Engineer: The target is a DUF4440 domain-containing protein from Actinomycetes. Its binding site consists mostly of strands, with some loop and helix residues, and the design is a 77-residue helical minibinder.

Target sequence: MGTAQGDLVAALHEAEQRLQTAVRSGDVEVLDVLMDDRAVYTGPDGRSFTKDEDLTAHRSRALAVDVLDQHDLQVTVVGATGVTRLLASLQGTAAGTPFAARLRYTRTWVHTDGIWRVLAAHASAAPDTLPGLSAAE

Starting binder: SRDERNAIGFVREVFRAAGLGTEEELAAYARLAVSFIASQSPDVFEILLELYRASEAGDPTAKDQALSLVSAVMAIN

In silico complex, binder last:
């Protein structure tokens, strides 16, 4: 009973799982396949990172994610464009220091040559309340 | 807090040394980065403060270490 649209939605669910697994294992080869060469990632401080910069962070192990629990995955597909939104709870090391974070992601994906690839991603803090903007004193 | 203000000033200097934007952008980036780190990851915040103190004491590698730490946290995909 699969439709072409339904097949693409299921494939995007799978692509998200492949991405998260690759992040947890630092699998740069899979990350490379899952990202469009033009991909740009924007982090919680508003700075943007290219695909090459993101891969370098993983390859160098400057960023290592040990625990990644995703929640509330929402998938939308319109033609060859996909949008995923999710909440992630992460633990790992950043430049050798243990860290934890809770992030809301929106990722835009393109389906090309039978494969979903990330074209853009944005993360922001996802606490029950907003990060303490008033704490900058 | 004093610690957060010190960290913001330090991160702003770190980003300036790395050429990461205009003075207005650097102020905003530093505030958002420290706010995120302080709220989400106390262990990272404490290391950032240690790096700040090391920089004040003349450790020439402290700013590069801080840039690596903050950038790694912000680059989580």
């Amino acid at each position: 009973m699969g439709t072409a649209q339904g097949d693409l939605v299921a494939a995007l669910h799978e692509a998200e799982q492949r991405l998260q697994t690759a992040v947890r294992s630092g699998d740069v080869e899979v990350l490379d396949v899952l990202m469009d060469d033009r991909a740009v990632y924007t982090g919680p401080d508003g700075r943007s990172f290219t695909k090459d910069e993101d891969l370098t962070a993983h390859r160098s192990r400057a960023l290592a994610v040990d625990v990644l629990d995703q929640h509330d995955l929402q998938v939308t597909v319109v033609g060859a464009t996909g949008v995923t939104r999710l909440l992630a709870s992460l633990q790992g090391t950043a430049a050798g220091t243990p860290f934890a974070a809770r992030l809301r992601y929106t990722r835009t994906w393109v389906h090309t040559d039978g494969i979903w690839r990330v074209l853009a991603a944005h993360a922001s803090a996802a606490p029950d309340t907003l990060p303490g903007l008033s704490a900058a004193e | 807090s004093r610690d957060e203000r010190n960290a913001i000033g330090f991160v702003r200097e770190v980003f300036r040394a790395a050429g990461l934007g205009t003075e207005e952008e650097l102020a905003a980036y530093a505030r958002l980065a420290v706010s995120f780190i302080a709220s989400q990851s106390p262990d990272v915040f404490e290391i950032l403060l240690e790096l700040y103190r090391a920089s004040e004491a003349g450790d020439p590698t402290a700013k590069d270490q801080a840039l690596s730490l903050v950038s790694a946290v912000m680059a989580i995909n």

Analyst: All structures and binding outcomes here are computed predictions, not experimental measurements. Each step modifies the best design so far, and its mutations carry forward only if it ranks higher.

Engineer: Q40, in the binder's second helix, hydrogen-bonds to the backbone of target R102. What does Q40W do?

Analyst: It ranks lower, and no reliable bound arrangement emerges. The bulky indole probably cannot reproduce glutamine's backbone bond.

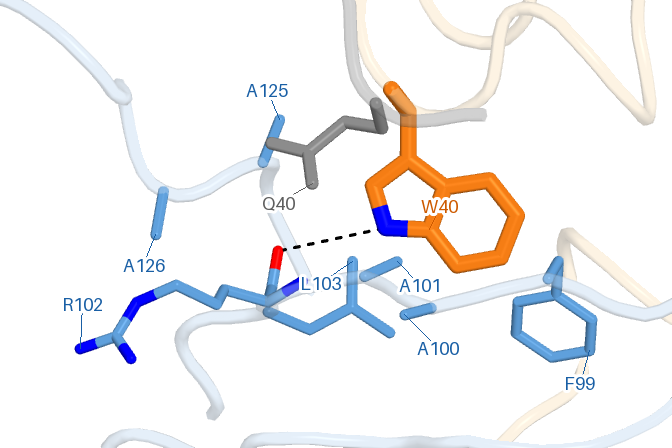
Q40W near target R102, with the old side chain gray, the new one orange and target residues blue. Dashes in these pictures mark polar contacts in a single prediction; the text goes by what most predictions agree on, which may be fewer bonds.

Engineer: And V44N? That valine, in the third helix, rests against target T97 and F99.

Analyst: Predicted binding is reduced, and the binder's placement becomes uncertain. A polar amide is likely a poor partner for the aromatic ring.

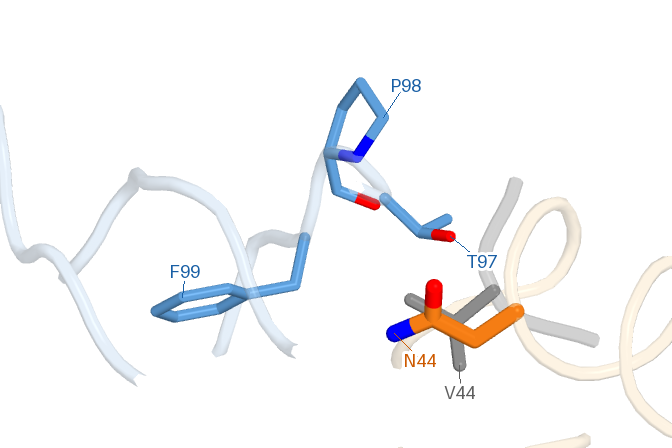
V44N beside target T97, P98 and F99.

Engineer: F15Y adds a hydroxyl to a first-helix ring lying against target R47.

Analyst: That is a large predicted gain, and it carries forward. Tyrosine keeps the contact and hydrogen-bonds to target D45, which plausibly explains the gain here, although binder S41 loses touch with target F99.

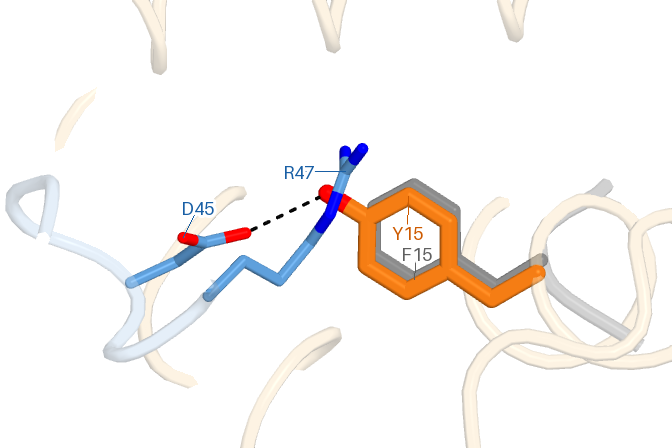
F15Y with target D45 and R47.

Engineer: What about S68E+A75M, in the fourth helix? S68 grazes target A95, and A75 meets target F49.

Analyst: The pair ranks higher and is kept. E68 settles against target A95, while M75 spans target F49 and A57. Longer side chains may cover more surface, but neither mutation can be credited alone.

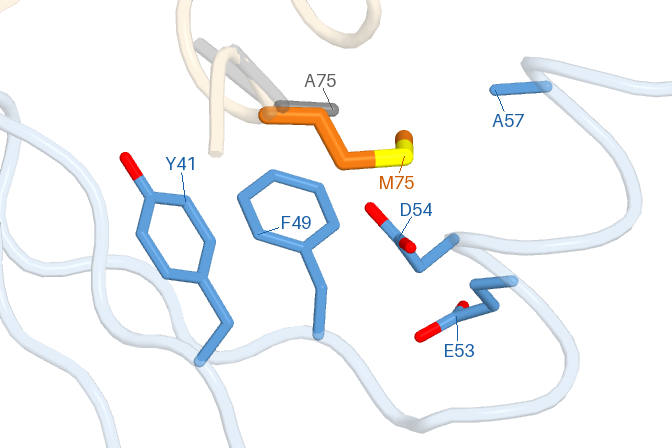
A75M near target F49 and A57.

Engineer: L32R replaces a second-helix leucine touching target D45. How does it fare?

Analyst: Predicted binding is essentially unchanged, so leucine stays. Arginine touches the same aspartate with no modelled salt bridge, suggesting that a nearby opposite charge is not enough.

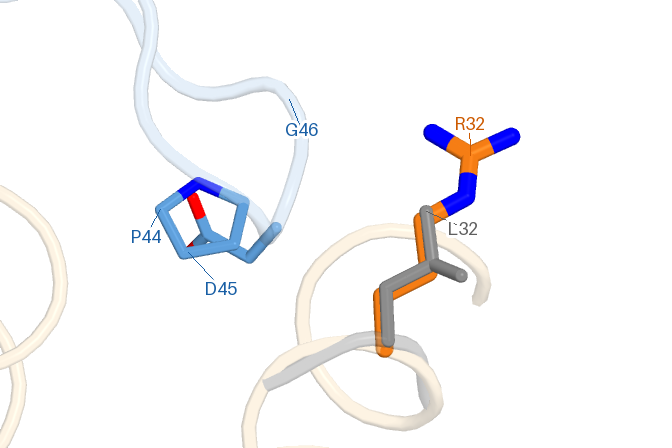
L32R beside target P44, D45 and G46.

Engineer: In L32F+V44D, the leucine contacts target D45 and the valine contacts target F99.

Analyst: This ranks far lower, with no dependable model of the complex. Burying a charge against target F99 is probably costly, consistent with V44N, though L32F may contribute.

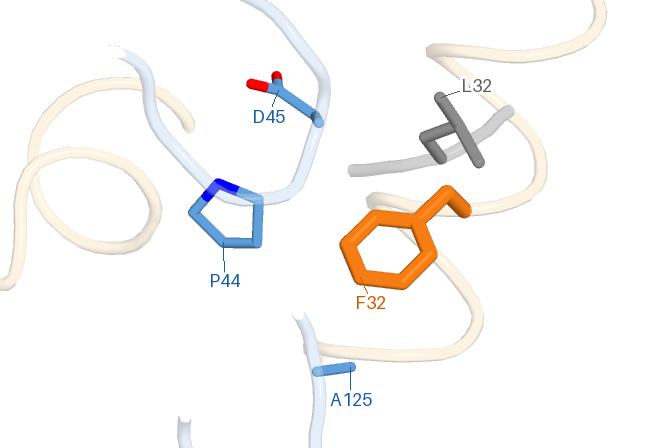
L32F near target P44, D45 and A125.

Engineer: How about M75K+N77V? M75 touches target F49 and A57, while the terminal N77 touches target Y41 and hydrogen-bonds to target D54.

Analyst: It ranks about level and is not kept. K75 retains only target F49. V77 trades the hydrogen bond for contact with target A121, H122 and A123, and binder I76 loses its backbone bond to target Y41. Gains and losses may cancel.

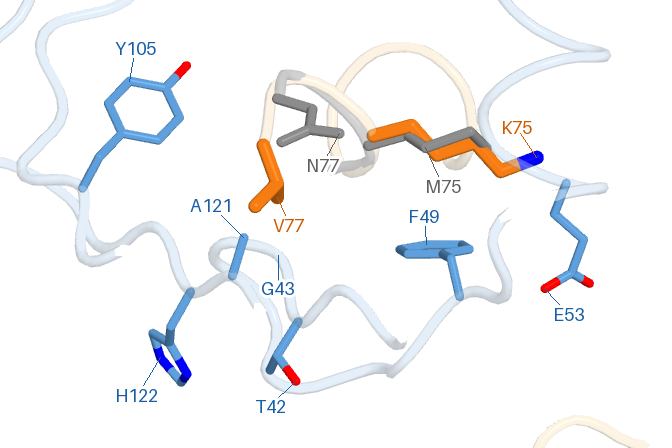
M75K+N77V with target F49, A121 and H122.

Engineer: A33F+M74W changes an alanine against target D45 and a fourth-helix methionine against target P44, D45 and F49.

Analyst: The predicted loss is large, and the binder cannot be placed with confidence. Two bigger side chains may crowd the target loop carrying D45.

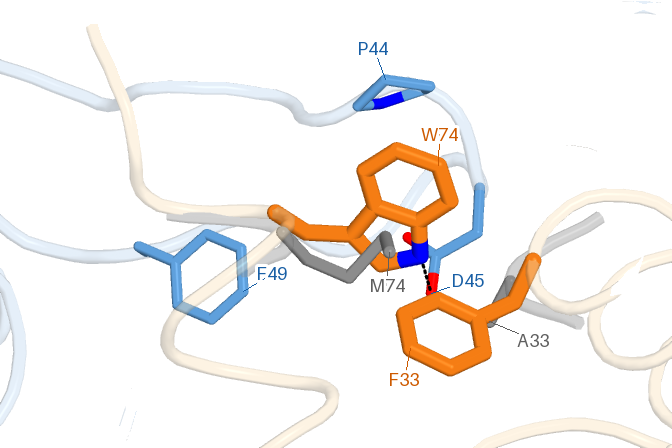
A33F+M74W around target P44, D45 and F49.

Engineer: What happens with M75Q, where methionine lies on target F49 and A57?

Analyst: Predicted binding holds roughly steady, so methionine remains. Glutamine touches target Y41 and F49 and hydrogen-bonds to the backbone of target E53. The position seems to accept a flexible polar chain too.

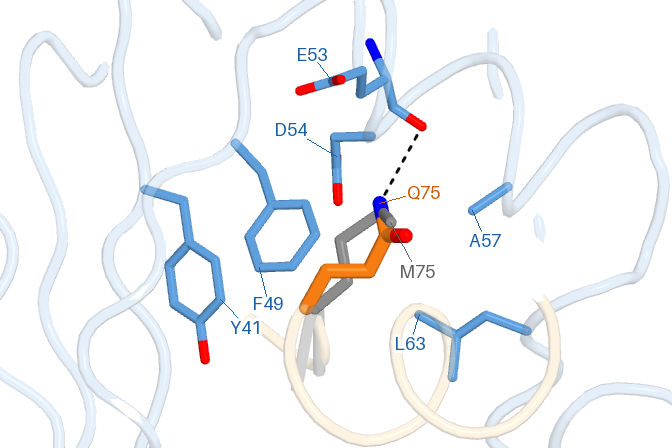
M75Q among target Y41, F49 and E53.

Engineer: Take F36M+M74S. F36, in the second helix, contacts target P44, A101, L103 and A125; M74 contacts target P44, D45 and F49.

Analyst: Together they are predicted to impair binding. M36 keeps only target P44 and A125. S74 hydrogen-bonds to target D45 but leaves P44. The new bond probably cannot repay the lost nonpolar packing.

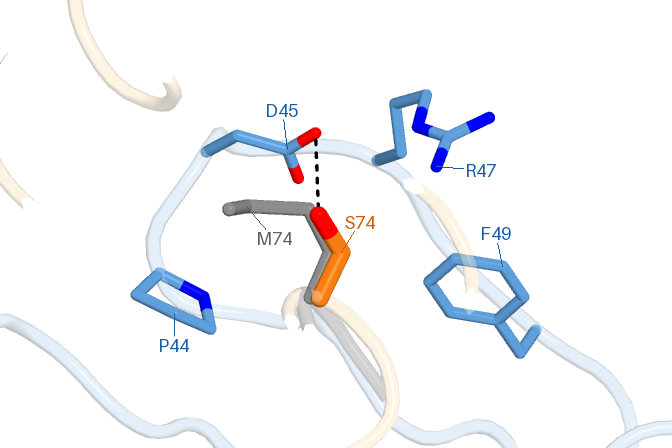
M74S near target P44, D45 and F49.

Engineer: And Q40V? Besides its backbone bond, the glutamine now leans on target A101 and R102.

Analyst: That step ranks lower. Valine reaches only target A101, and binder S41 also loses its bond to the backbone of target A100. As with Q40W, this suggests the strand needs a slender hydrogen-bonding partner.

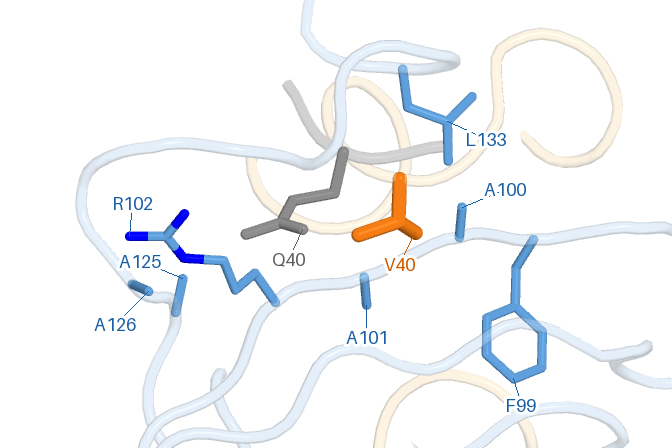
Q40V beside target A100, A101 and R102.

Engineer: A72L lengthens a fourth-helix residue touching target A94.

Analyst: Predicted binding is improved, and L72 joins the best design so far. It reaches target A57, A62, L63, A94 and A95. Leucine likely fills a nonpolar hollow, outweighing contacts lost by binder L69 and M75.

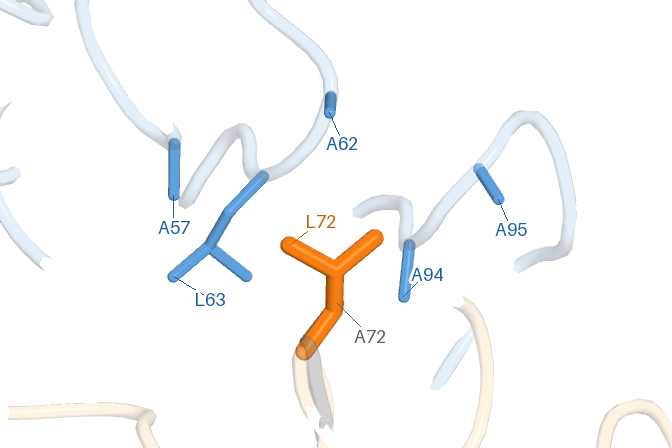
A72L among target A57, A62, L63, A94 and A95.

Engineer: What of Y15F+F36W? Y15 hydrogen-bonds to target D45 and R47, and F36 sits among target P44, A101, L103 and A125.

Analyst: It is a large predicted loss. F15 lacks both bonds, while W36 keeps the same neighbours. The missing hydroxyl, a strained fit for the indole, or both could be responsible.

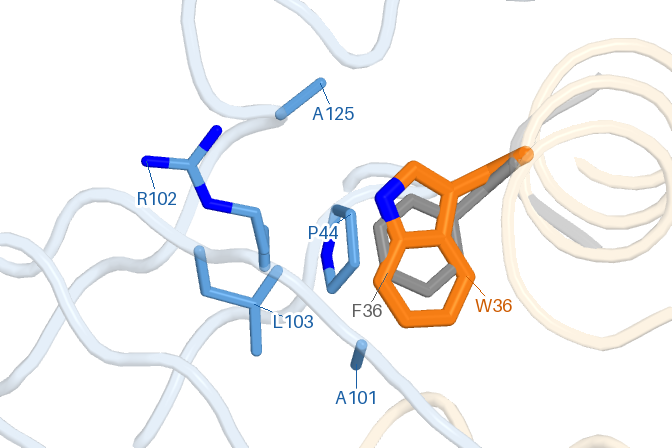
F36W with target P44, A101, L103 and A125.

Engineer: M75Y replaces a methionine now resting on target Y41 and F49.

Analyst: The variant ranks lower. Tyrosine touches target F49, E53 and A57 but not Y41. A rigid ring may adapt less well here than a flexible chain.

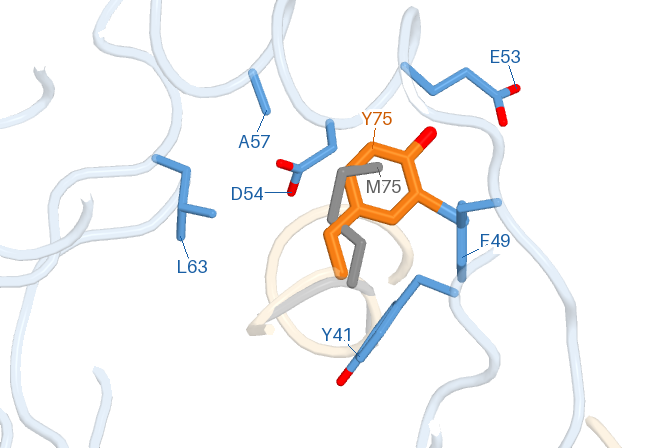
M75Y near target Y41, F49, E53 and A57.

Engineer: How does Y15F+I47K+N77Q fare? Y15 bonds to target D45 and R47, I47 touches target T97, and N77 touches target Y41.

Analyst: It is predicted to improve binding, and all three carry forward. F15 loses the bonds but stays against target R47, K47 only brushes target T97, and Q77 still meets target Y41. These contacts do not explain the gain, and they leave open whether removing the hydroxyl helps or hurts.

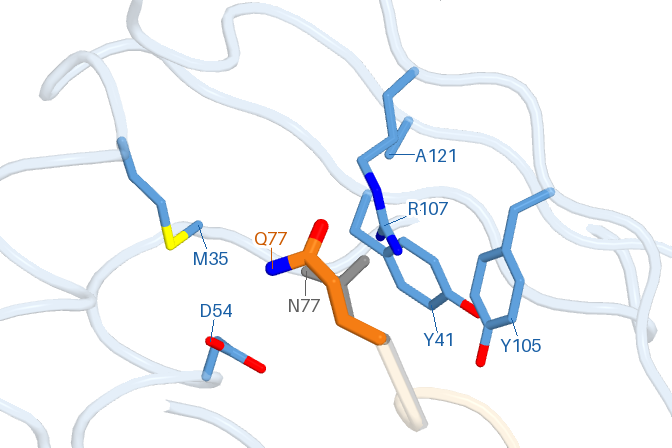
N77Q near target Y41, D54 and Y105.

Engineer: In L20A+M74Y, the loop leucine touches target R47, and the methionine touches target P44, D45 and F49.

Analyst: Predicted binding is sharply reduced. A20 makes no lasting contact. Y74 keeps methionine's partners, but contacts shift along the binder's fourth helix. Lost packing on the arginine and the added bulk may both matter.

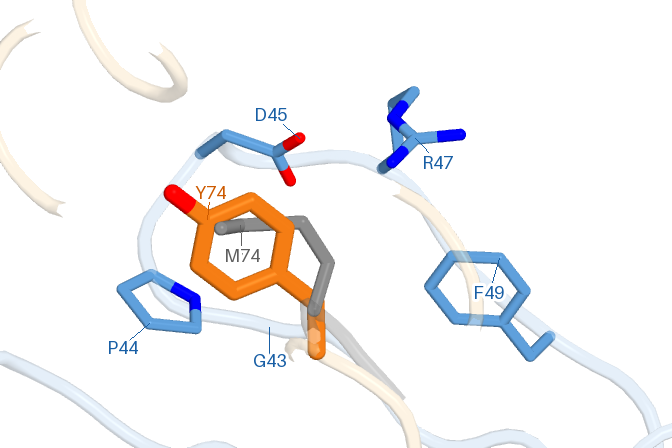
M74Y beside target P44, D45, R47 and F49.

Engineer: And F15Y+F36I+M74F? F15 lies on target R47, F36 on the patch around target L103, and M74 on target P44, D45 and F49.

Analyst: The combination ranks lower. Y15 regains its bond to target D45, but I36 loses target A101 and L103, and F74 loses target F49. The reduced packing probably outweighs the bond.

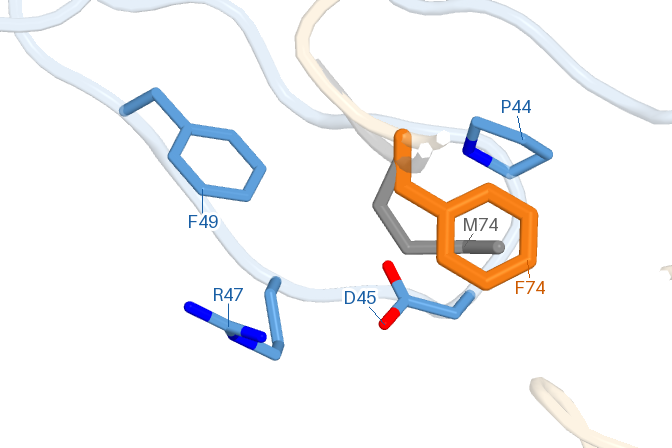
M74F with target P44, D45 and F49.

Engineer: F15H+M75I alters the ring on target R47 and the methionine on target Y41 and F49.

Analyst: This gives a predicted loss. H15 hydrogen-bonds to target R47, but binder L20 loses that arginine. I75 contacts target F49, E53 and D54, leaving Y41. Poorer packing at either position could be the cause.

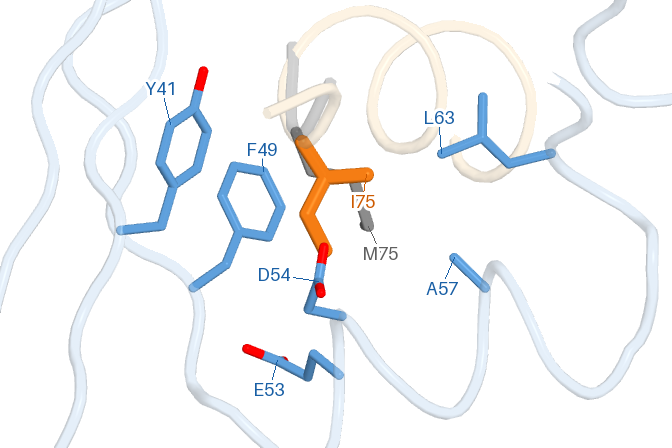
M75I among target Y41, F49, E53 and D54.

Engineer: Which design ranks highest overall?

Analyst: The one carrying I47K+S68E+A72L+M75 in place of alanine and N77Q; that is, I47K+S68E+A72L+A75M+N77Q, with position 15 back to phenylalanine. It ranks far above the start, and its interface is predicted with confidence.

Its sequence: SRDERNAIGFVREVFRAAGLGTEEELAAYARLAVSFIASQSPDVFEKLLELYRASEAGDPTAKDQALELVSLVMMIQ

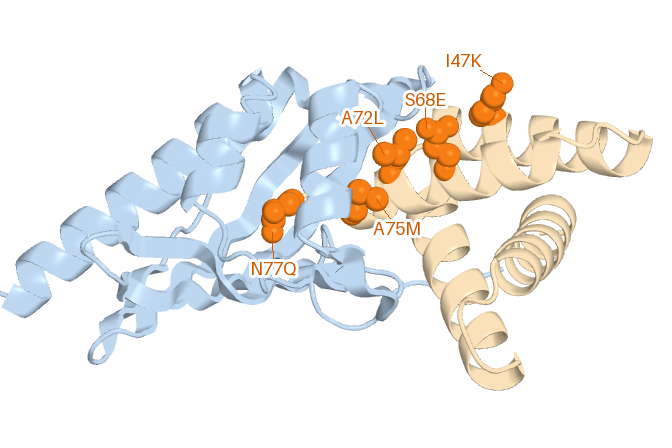
The whole final complex, with the target pale blue, the binder pale orange and side chains that differ from the start as orange spheres.

Engineer: So what does this target want from a binder?

Analyst: The predictions favor nonpolar side chains sized to their patches: F36 on target P44, A101, L103 and A125; V44 on target F99; L72 among target A57, A62, A94 and A95; and M74 across target P44, D45 and F49. The cases for F36 and M74 rest on combined mutations.

They also favor glutamine at binder position 40, bonding to the backbone of target R102. Binder F15 and L20 cover target R47. Tyrosine at 15 gives a large predicted gain alone, although the top design does without it. Binder position 75 suits a flexible chain such as methionine or glutamine.

They disfavor asparagine or aspartate at binder position 44, tryptophan or valine at 40, and tyrosine at 75. Combinations that shrink L20, enlarge A33, resize F36 or put a ring at 74 all rank lower too.